Engineer: What is the target?

Analyst: SigZ, an RNA polymerase sigma factor from Cesiribacter andamanensis, possibly just one domain. The site spans helices, short strands and loops.

Engineer: The target sequence is: MPPEQRLAVCLAEMLQLLPEGDRLPLQWADLEGLPQEEVARRLNMSLSGAKSRIQRARIKLRQQLEECCTVALDSGGKITDYYPKKGC

The starting nanobody is: QVKLQESGGGLVQPGESLTLSCAVSVRFFLIPAMGWYRQAPGKQREMVASISLGGDTIYLDSVKGRFTVSRDNTKNTVKLQMNSLKPEDTAIYYCNAVVFEDGDFERYWGQGTQVTVSS

The two are predicted to dock like this:
């Protein structure tokens, strides 16, 4: 499996671990590509509130990925691979 | 510098077709979403179509059945097939991508391509 596909699998798995209140805004904005105005409408909140919710959700997802996905780096520090960890 | 470059815009008659294409100038490790927005003079920009990495699509209601979005994940390109064009489809069309890189999501925009359907 290509490494970008392994990352996509890990991302999907980590997303499912988030509470619905964090998962749905990320799903809509970042995975489905909806405008943040539409995310705000779906959440029944202001645009600034939706942006804040999305940002906090992104931070939580990053923390999950850092805990549960192993990153391979080349000599220049560039990411060359991702490995999902079992048992996360 | 990251650049999304649209092509395929132009002037057409009602009922004709156009294909828009967009390529990302820099390779990203992952691009979860790609799509198309449009903006007509005096109007707010609106999403026309979006396609996820897995191929799931979302369309503006007024273009469903006429427009088709697709992506080539090996070339990081997105296309919009626009059939049965109407004067109300006249707008600048912008390519859009949501990129996931180094643990962060970021959205990139093209410069836009004009589509004009004569009235």
């Amino acid at each position: 499996m290509p490494p970008e596909q392994r990352l996509a699998v890990c991302l999907a798995e980590m997303l499912q671990l988030l509470p619905e209140g964090d998962r749905l805004p990320l799903q809509w904005a970042d995975l489905e590509g909806l405008p943040q105005e539409e995310v705000a409408r779906r959440l029944n909140m202001s645009l600034s509130g939706a942006k804040s919710r999305i940002q906090r959700a992104r931070i939580k997802l990053r923390q999950q990925l850092e805990e549960c996905c192993t990153v391979a780096l080349d000599s220049g520090g560039k990411i060359t691979d991702y490995y999902p960890k079992k048992g996360c | 510098q990251v650049k999304l470059q649209e092509s395929g815009g132009g002037l057409v008659q009602p009922g004709e077709s156009l294909t828009l294409s967009c390529a990302v100038s820099v390779r990203f490790f992952l691009i979860p979403a790609m799509g198309w927005y449009r903006q007509a003079p005096g109007k707010q920009r609106e999403m026309v179509a979006s396609i996820s990495l897995g191929g799931d699509t979302i369309y503006l209601d007024s273009v469903k059945g006429r427009f088709t979005v697709s992506r080539d994940n090996t070339k990081n390109t997105v296309k919009l097939q626009m059939n049965s064009l109407k004067p109300e489809d006249t707008a600048i069309y912008y390519c859009n991508a949501v990129v996931f890189e180094d643990g962060d999501f970021e959205r990139y925009w093209g410069q836009g391509t004009q589509v004009t359907v004569s009235s």

Where do the outcomes come from?

Analyst: Structures and outcomes alike are computed by a model, not measured. Numbering is sequential along each chain, not by antibody convention, and mutations are always in the binder.

Engineer: Take F29M+L30I+G103F+D104E. In CDR1, F29 rests on target P3, E4, L7 and T80, and L30 on target L7. In CDR3, G103 grazes target R62 and D104 salt-bridges it.

Analyst: This comes out ahead in the prediction and becomes the template. F103 nestles among target L7, L65, E66, V71 and Y82, I30 touches target E4, L7 and A8, and E104 keeps the bridge, while M29 has no steady partner. Covering a largely hydrophobic patch with a ring probably helps, though no mutation is isolated.

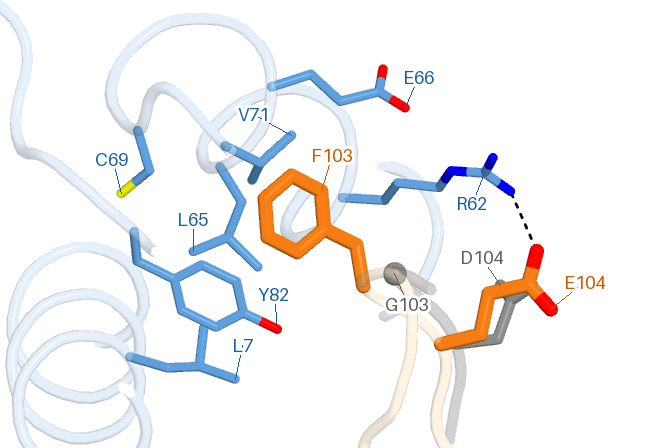
G103F+D104E near target L7, R62, L65 and Y82, with old side chains gray, new ones orange and target residues blue. In every panel, a dashed line is a polar contact in that particular model; only those that persist from model to model count as bonds in the text.

Engineer: What about S52N+I58E+F100Y+R107V? In CDR2, S52 brushes target L31 and I58 contacts target L34. In CDR3, F100 sits on target L7, L11 and L65, and R107 hydrogen-bonds to the target backbone at A29, G33 and L34.

Analyst: A large predicted loss, with no reliable binding pose. Putting a hydroxyl among leucines and removing arginine's hydrogen bonds are both plausible causes.

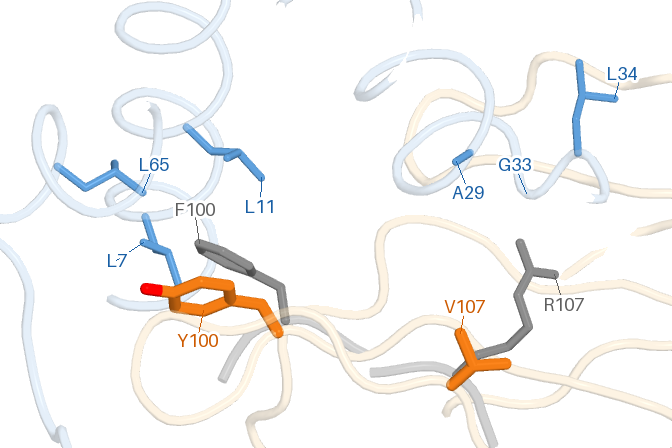
F100Y+R107V overlaid near target L7, L11, G33 and L65.

Engineer: And F28L+P32V+F100P+D102N? F28 skims target E4 and K78, P32 meets target L31, F100 covers the leucines, and D102 touches target I79.

Analyst: Far inferior by the score, and the model cannot place the binder confidently. Proline may remove packing and bend CDR3, but the other mutations could contribute.

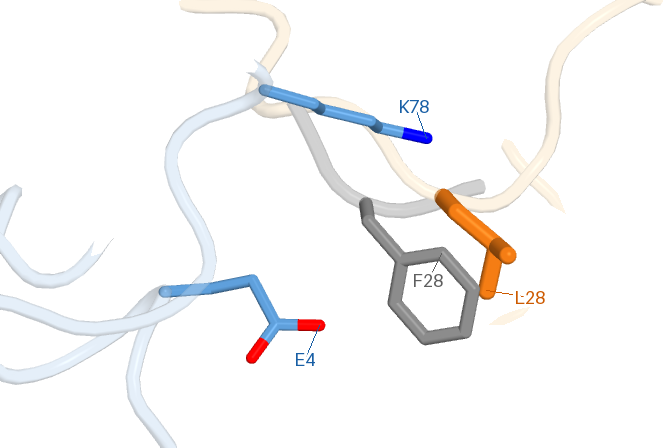
F28L overlaid near target E4 and K78.

Engineer: Consider L53I+F103D+E104D+R107Y. L53 has no stable partner, F103 fills its patch, E104 pairs with target R62, and R107 holds the target backbone.

Analyst: Computed binding goes down sharply, and the binder docks differently. D103 only grazes target L31, D104 is unpaired, I53 meets target L65, and Y107 moves to target E4 and G77 through I79. A charge probably suits the hydrophobic patch poorly.

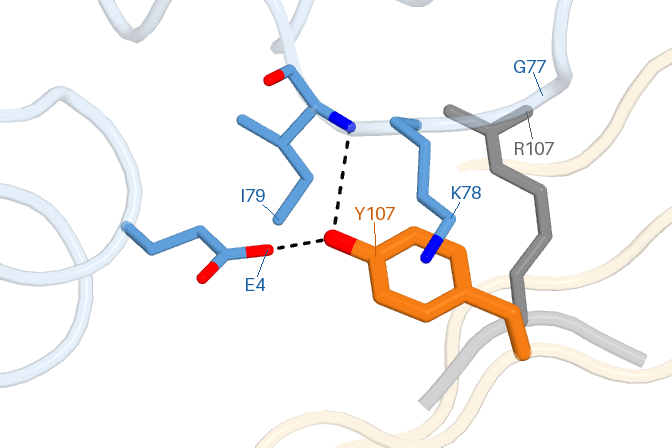
R107Y in an overlay with target E4, G77, K78 and I79.

Engineer: How does F100R+F103P+E104L+R107S fare? It replaces both rings around target L7 and L65, the bridge to target R62 and the backbone-binding arginine.

Analyst: It falls far behind in the prediction, in another pose. R100 touches target L11, P103 skims target A8, L104 meets target E4 and Q5, and S107 bonds to target G77's backbone. Too many anchors seem to go at once.

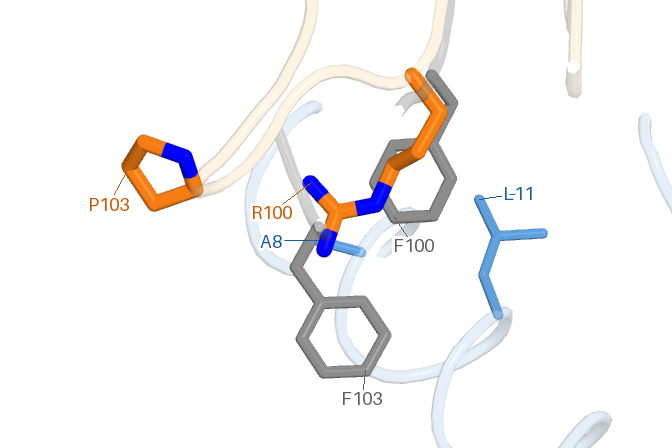
F103P+F100R in an overlay with target A8 and L11.

Engineer: What of D102G+E104T? D102 leans on target I79, and E104 salt-bridges target R62.

Analyst: The prediction is about level, so the template stays. T104 hardly reaches target R62, while the backbones of binder G102 and F28 hydrogen-bond to target Y82. The bridge may be dispensable, or those bonds may compensate.

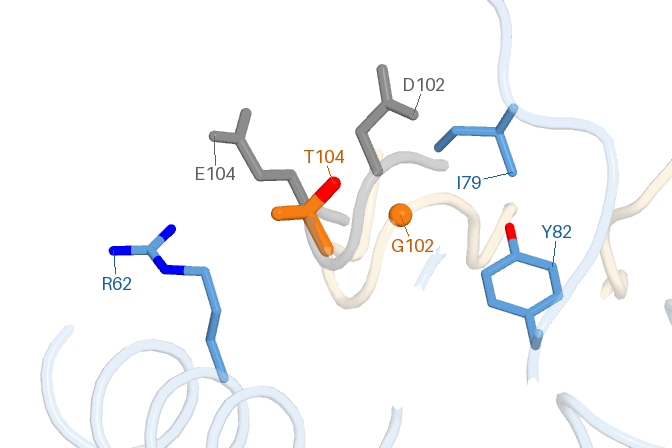
D102G+E104T beside target R62, I79 and Y82.

Engineer: Take A33V+F103L. A33, in CDR1, lies against target E32, and F103 in its patch around target L65.

Analyst: This is predicted to destabilize the complex greatly, and no dependable pose emerges. Leucine may fill the patch less well than a flat ring, or valine may crowd its neighbours.

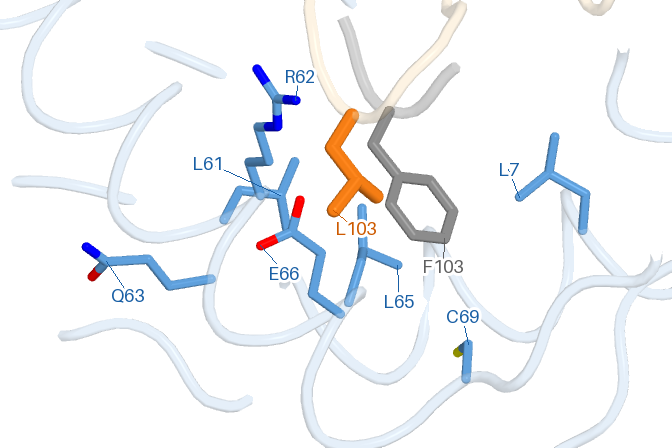
F103L overlaid near target L7, R62, L65 and E66.

Engineer: And F103V+R107Y, replacing that ring and the arginine on the target backbone?

Analyst: Much inferior by the score. The binder relocates, with V103 just brushing target A8 and A12, and Y107 at target E4, G77 and K78. The two original residues probably help fix its orientation.

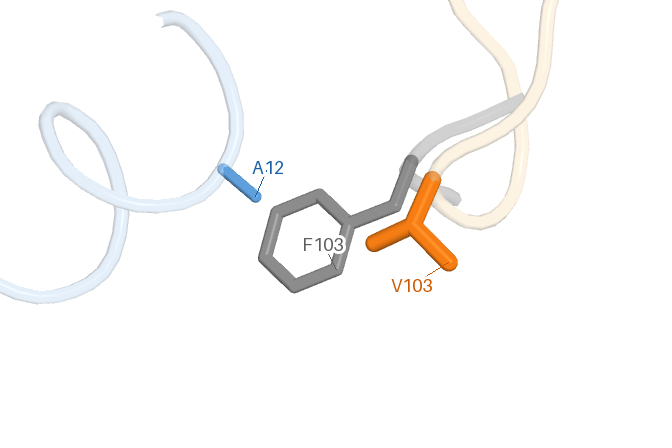
F103V in an overlay with target A12.

Engineer: What about L53S+I58Y in CDR2? L53 lacks a steady contact, and I58 rests on target L34.

Analyst: A predicted gain, and the new template. S53 stays free, while Y58 keeps target L34 and reaches target E38. Tyrosine plausibly suits this mixed hydrophobic and acidic edge, though serine may contribute. The gain comes despite binder Y37 and R107 losing some bonds to the target backbone, and binder D56 nearing the like-charged target E32.

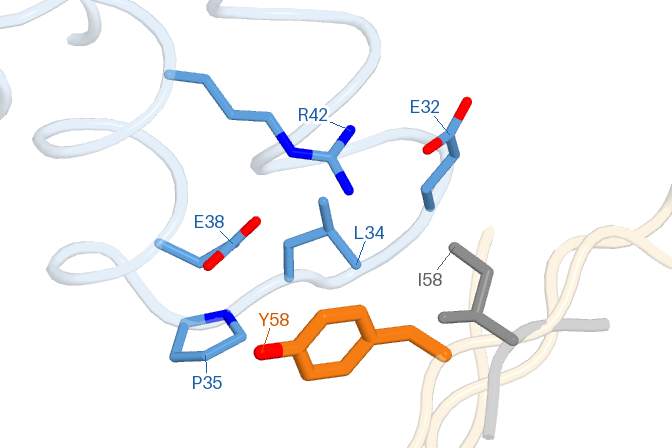
I58Y beside target E32, L34, P35 and E38.

Engineer: Consider S52G+Y58N+F103W. S52 now touches target E32, Y58 contacts target L34 and E38, and F103's patch includes target R62 and C69.

Analyst: Computed binding drops steeply and the pose shifts. G52 loses contact, N58 hydrogen-bonds to target E32 but leaves L34, and W103 no longer reaches target L7, C69 or Y82. Tryptophan may be too bulky to seat properly.

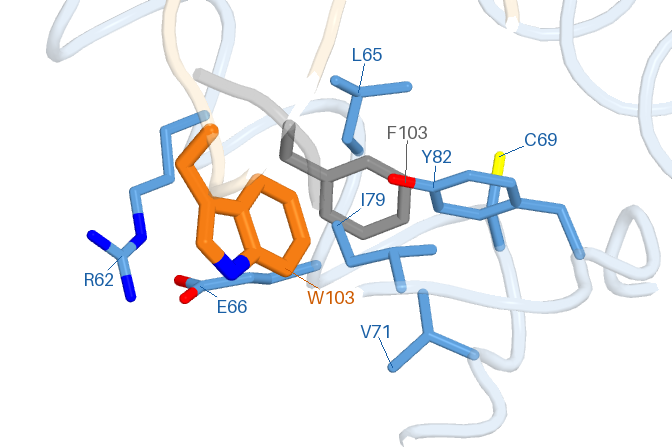
F103W among target R62, L65, E66, V71 and Y82.

Engineer: And S52T+G54D? S52 sits against target E32, while G54 has no lasting partner.

Analyst: It comes out well behind in the prediction. Neither new residue makes steady contact, and the binder slides, taking its P32 off target L31 and its A33 off target E32. Threonine's branch may fit poorly, but the pair doesn't separate the causes.

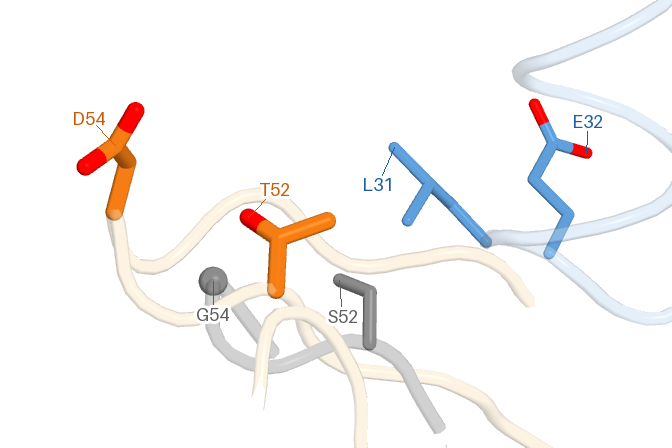
S52T+G54D near target L31 and E32.

Engineer: How about S52R+F103W, replacing the serine at target E32 and the ring in the patch?

Analyst: A heavy predicted loss. R52 salt-bridges target E32 and touches L31, but the pose shifts and W103 again misses target L7, C69 and Y82. The new charge pair apparently cannot offset the disturbed packing.

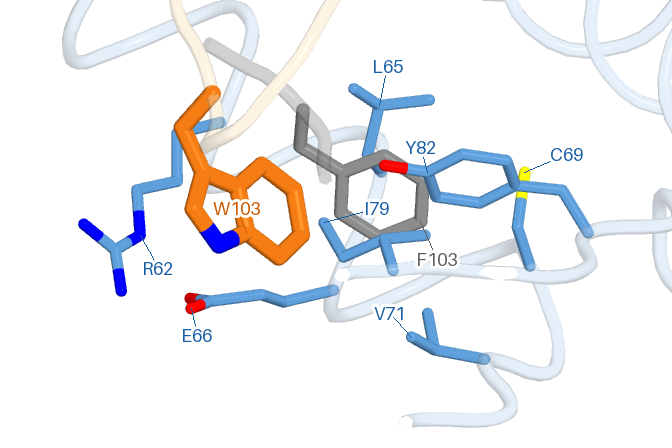
F103W among target R62, L65, C69 and Y82.

Engineer: Take P32L+S52L+F103P+F105L. P32 contacts target L31, S52 target E32, F103 its patch, and F105, in CDR3, target L11, D30, L31 and L61.

Analyst: By the score it is greatly inferior. In a shifted pose, L32 and L52 both reach target A12 and L31, but P103 has no steady contact and L105 keeps only target D30. New aliphatic contacts seem a poor exchange for the rings.

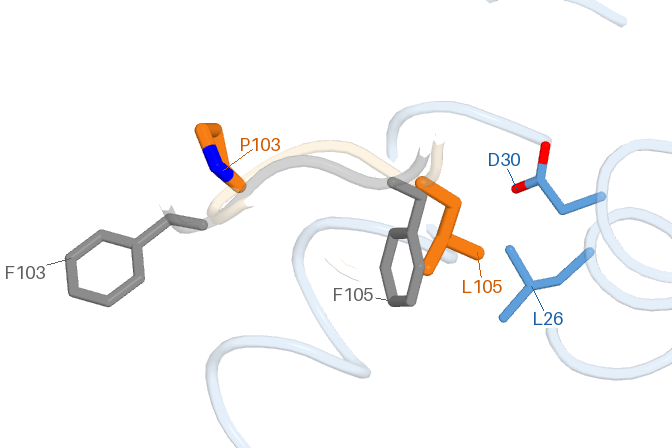
F103P+F105L in an overlay with target L26 and D30.

Engineer: What of G54D+V99I+E101R? G54 and CDR3's V99 have no stable partners, and E101 touches target I79.

Analyst: This is predicted to stabilize the complex and becomes the template. D54 and I99 stay off the target, and R101 still touches target I79. Binder F28 gains packing on target I79 and T80 and a backbone bond to target E4, while binder D56 leaves target E32 and Y58 loses target E38. The benefit may be indirect, since the mutated residues' contacts don't explain it. Evidently D54 can be tolerated.

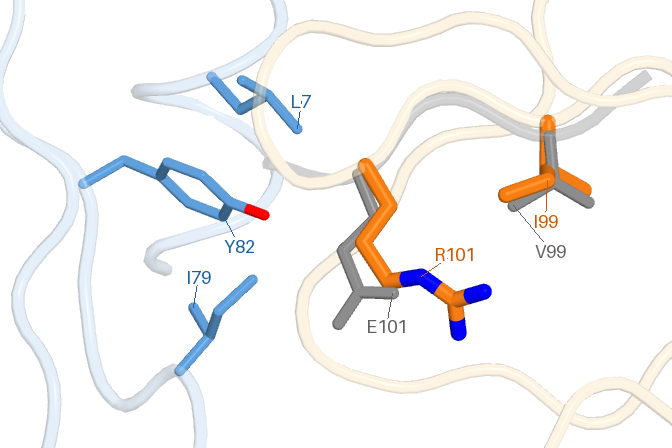
E101R+V99I near target L7, I79 and Y82.

Engineer: And F28V+F105L? F28 lies on target P3, I79 and T80, its backbone bonding to target E4 and Y82. F105 spans target L11, D30, L31 and L61.

Analyst: Computed binding goes far down. V28 loses steady contact, and L105 keeps target D30 and L61 but not L11 or L31. The smaller side chains probably cannot span these surfaces.

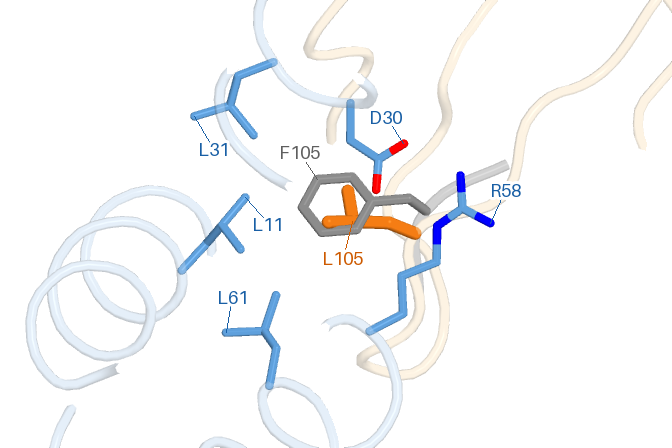
F105L among target L11, D30, L31 and L61.

Engineer: Consider M29P+P32G+F100N. M29 grazes target E4 and L7, P32 rests on target L31, and F100 on target L7, L11 and L65.

Analyst: The predicted loss is large. P29 meets target E4, G32 only skims target D30 and L31, and N100 retains just target L11. Binder F28 also loses several contacts. A small polar group likely covers the leucines poorly, and moving the proline may reshape CDR1.

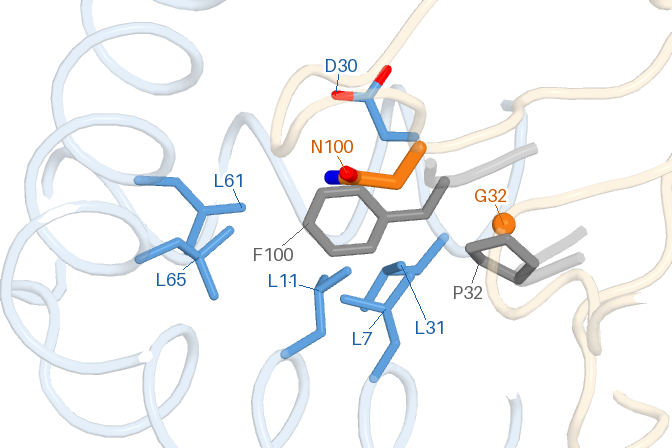
F100N+P32G near target L7, L11, L31 and L65.

Engineer: Which design is best overall?

Analyst: The one carrying F29M+L30I+G103F+D104E, L53S+I58Y and G54D+V99I+E101R. It is far ahead of the start in the prediction, with a confidently modelled interface.

Its sequence is: QVKLQESGGGLVQPGESLTLSCAVSVRFMIIPAMGWYRQAPGKQREMVASISSDGDTYYLDSVKGRFTVSRDNTKNTVKLQMNSLKPEDTAIYYCNAVIFRDFEFERYWGQGTQVTVSS

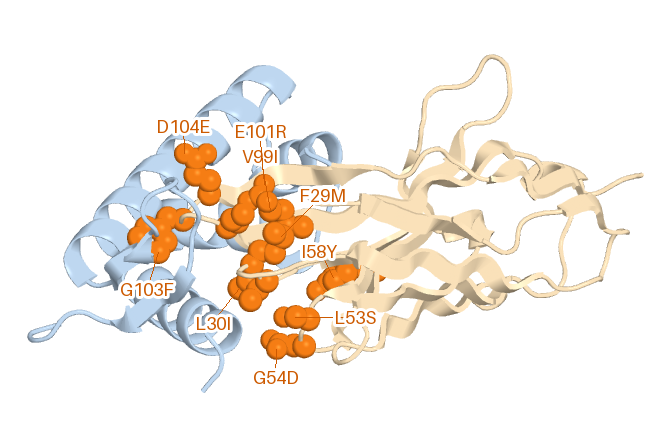
The final complex, with the target pale blue, the binder pale orange and side chains that differ from the start as orange spheres.

Engineer: What does this target want from a binder?

Analyst: The predictions favor binder phenylalanines at 100, 103 and 105, covering the hydrophobic surface around target L7, L11, L31, L61, L65 and Y82. They also favor F28 by target P3, I79 and T80, P32 against target L31, Y58 at target E32 and L34, and R107 donating hydrogen bonds to the target backbone at A29 and L34. The binder's salt bridge from E104 to target R62 looks more negotiable.

They disfavor smaller, polar or charged replacements for the phenylalanines, tryptophan at 103, and replacing binder S52, P32 or R107. Because mutations come in groups, these are patterns rather than verdicts on single residues.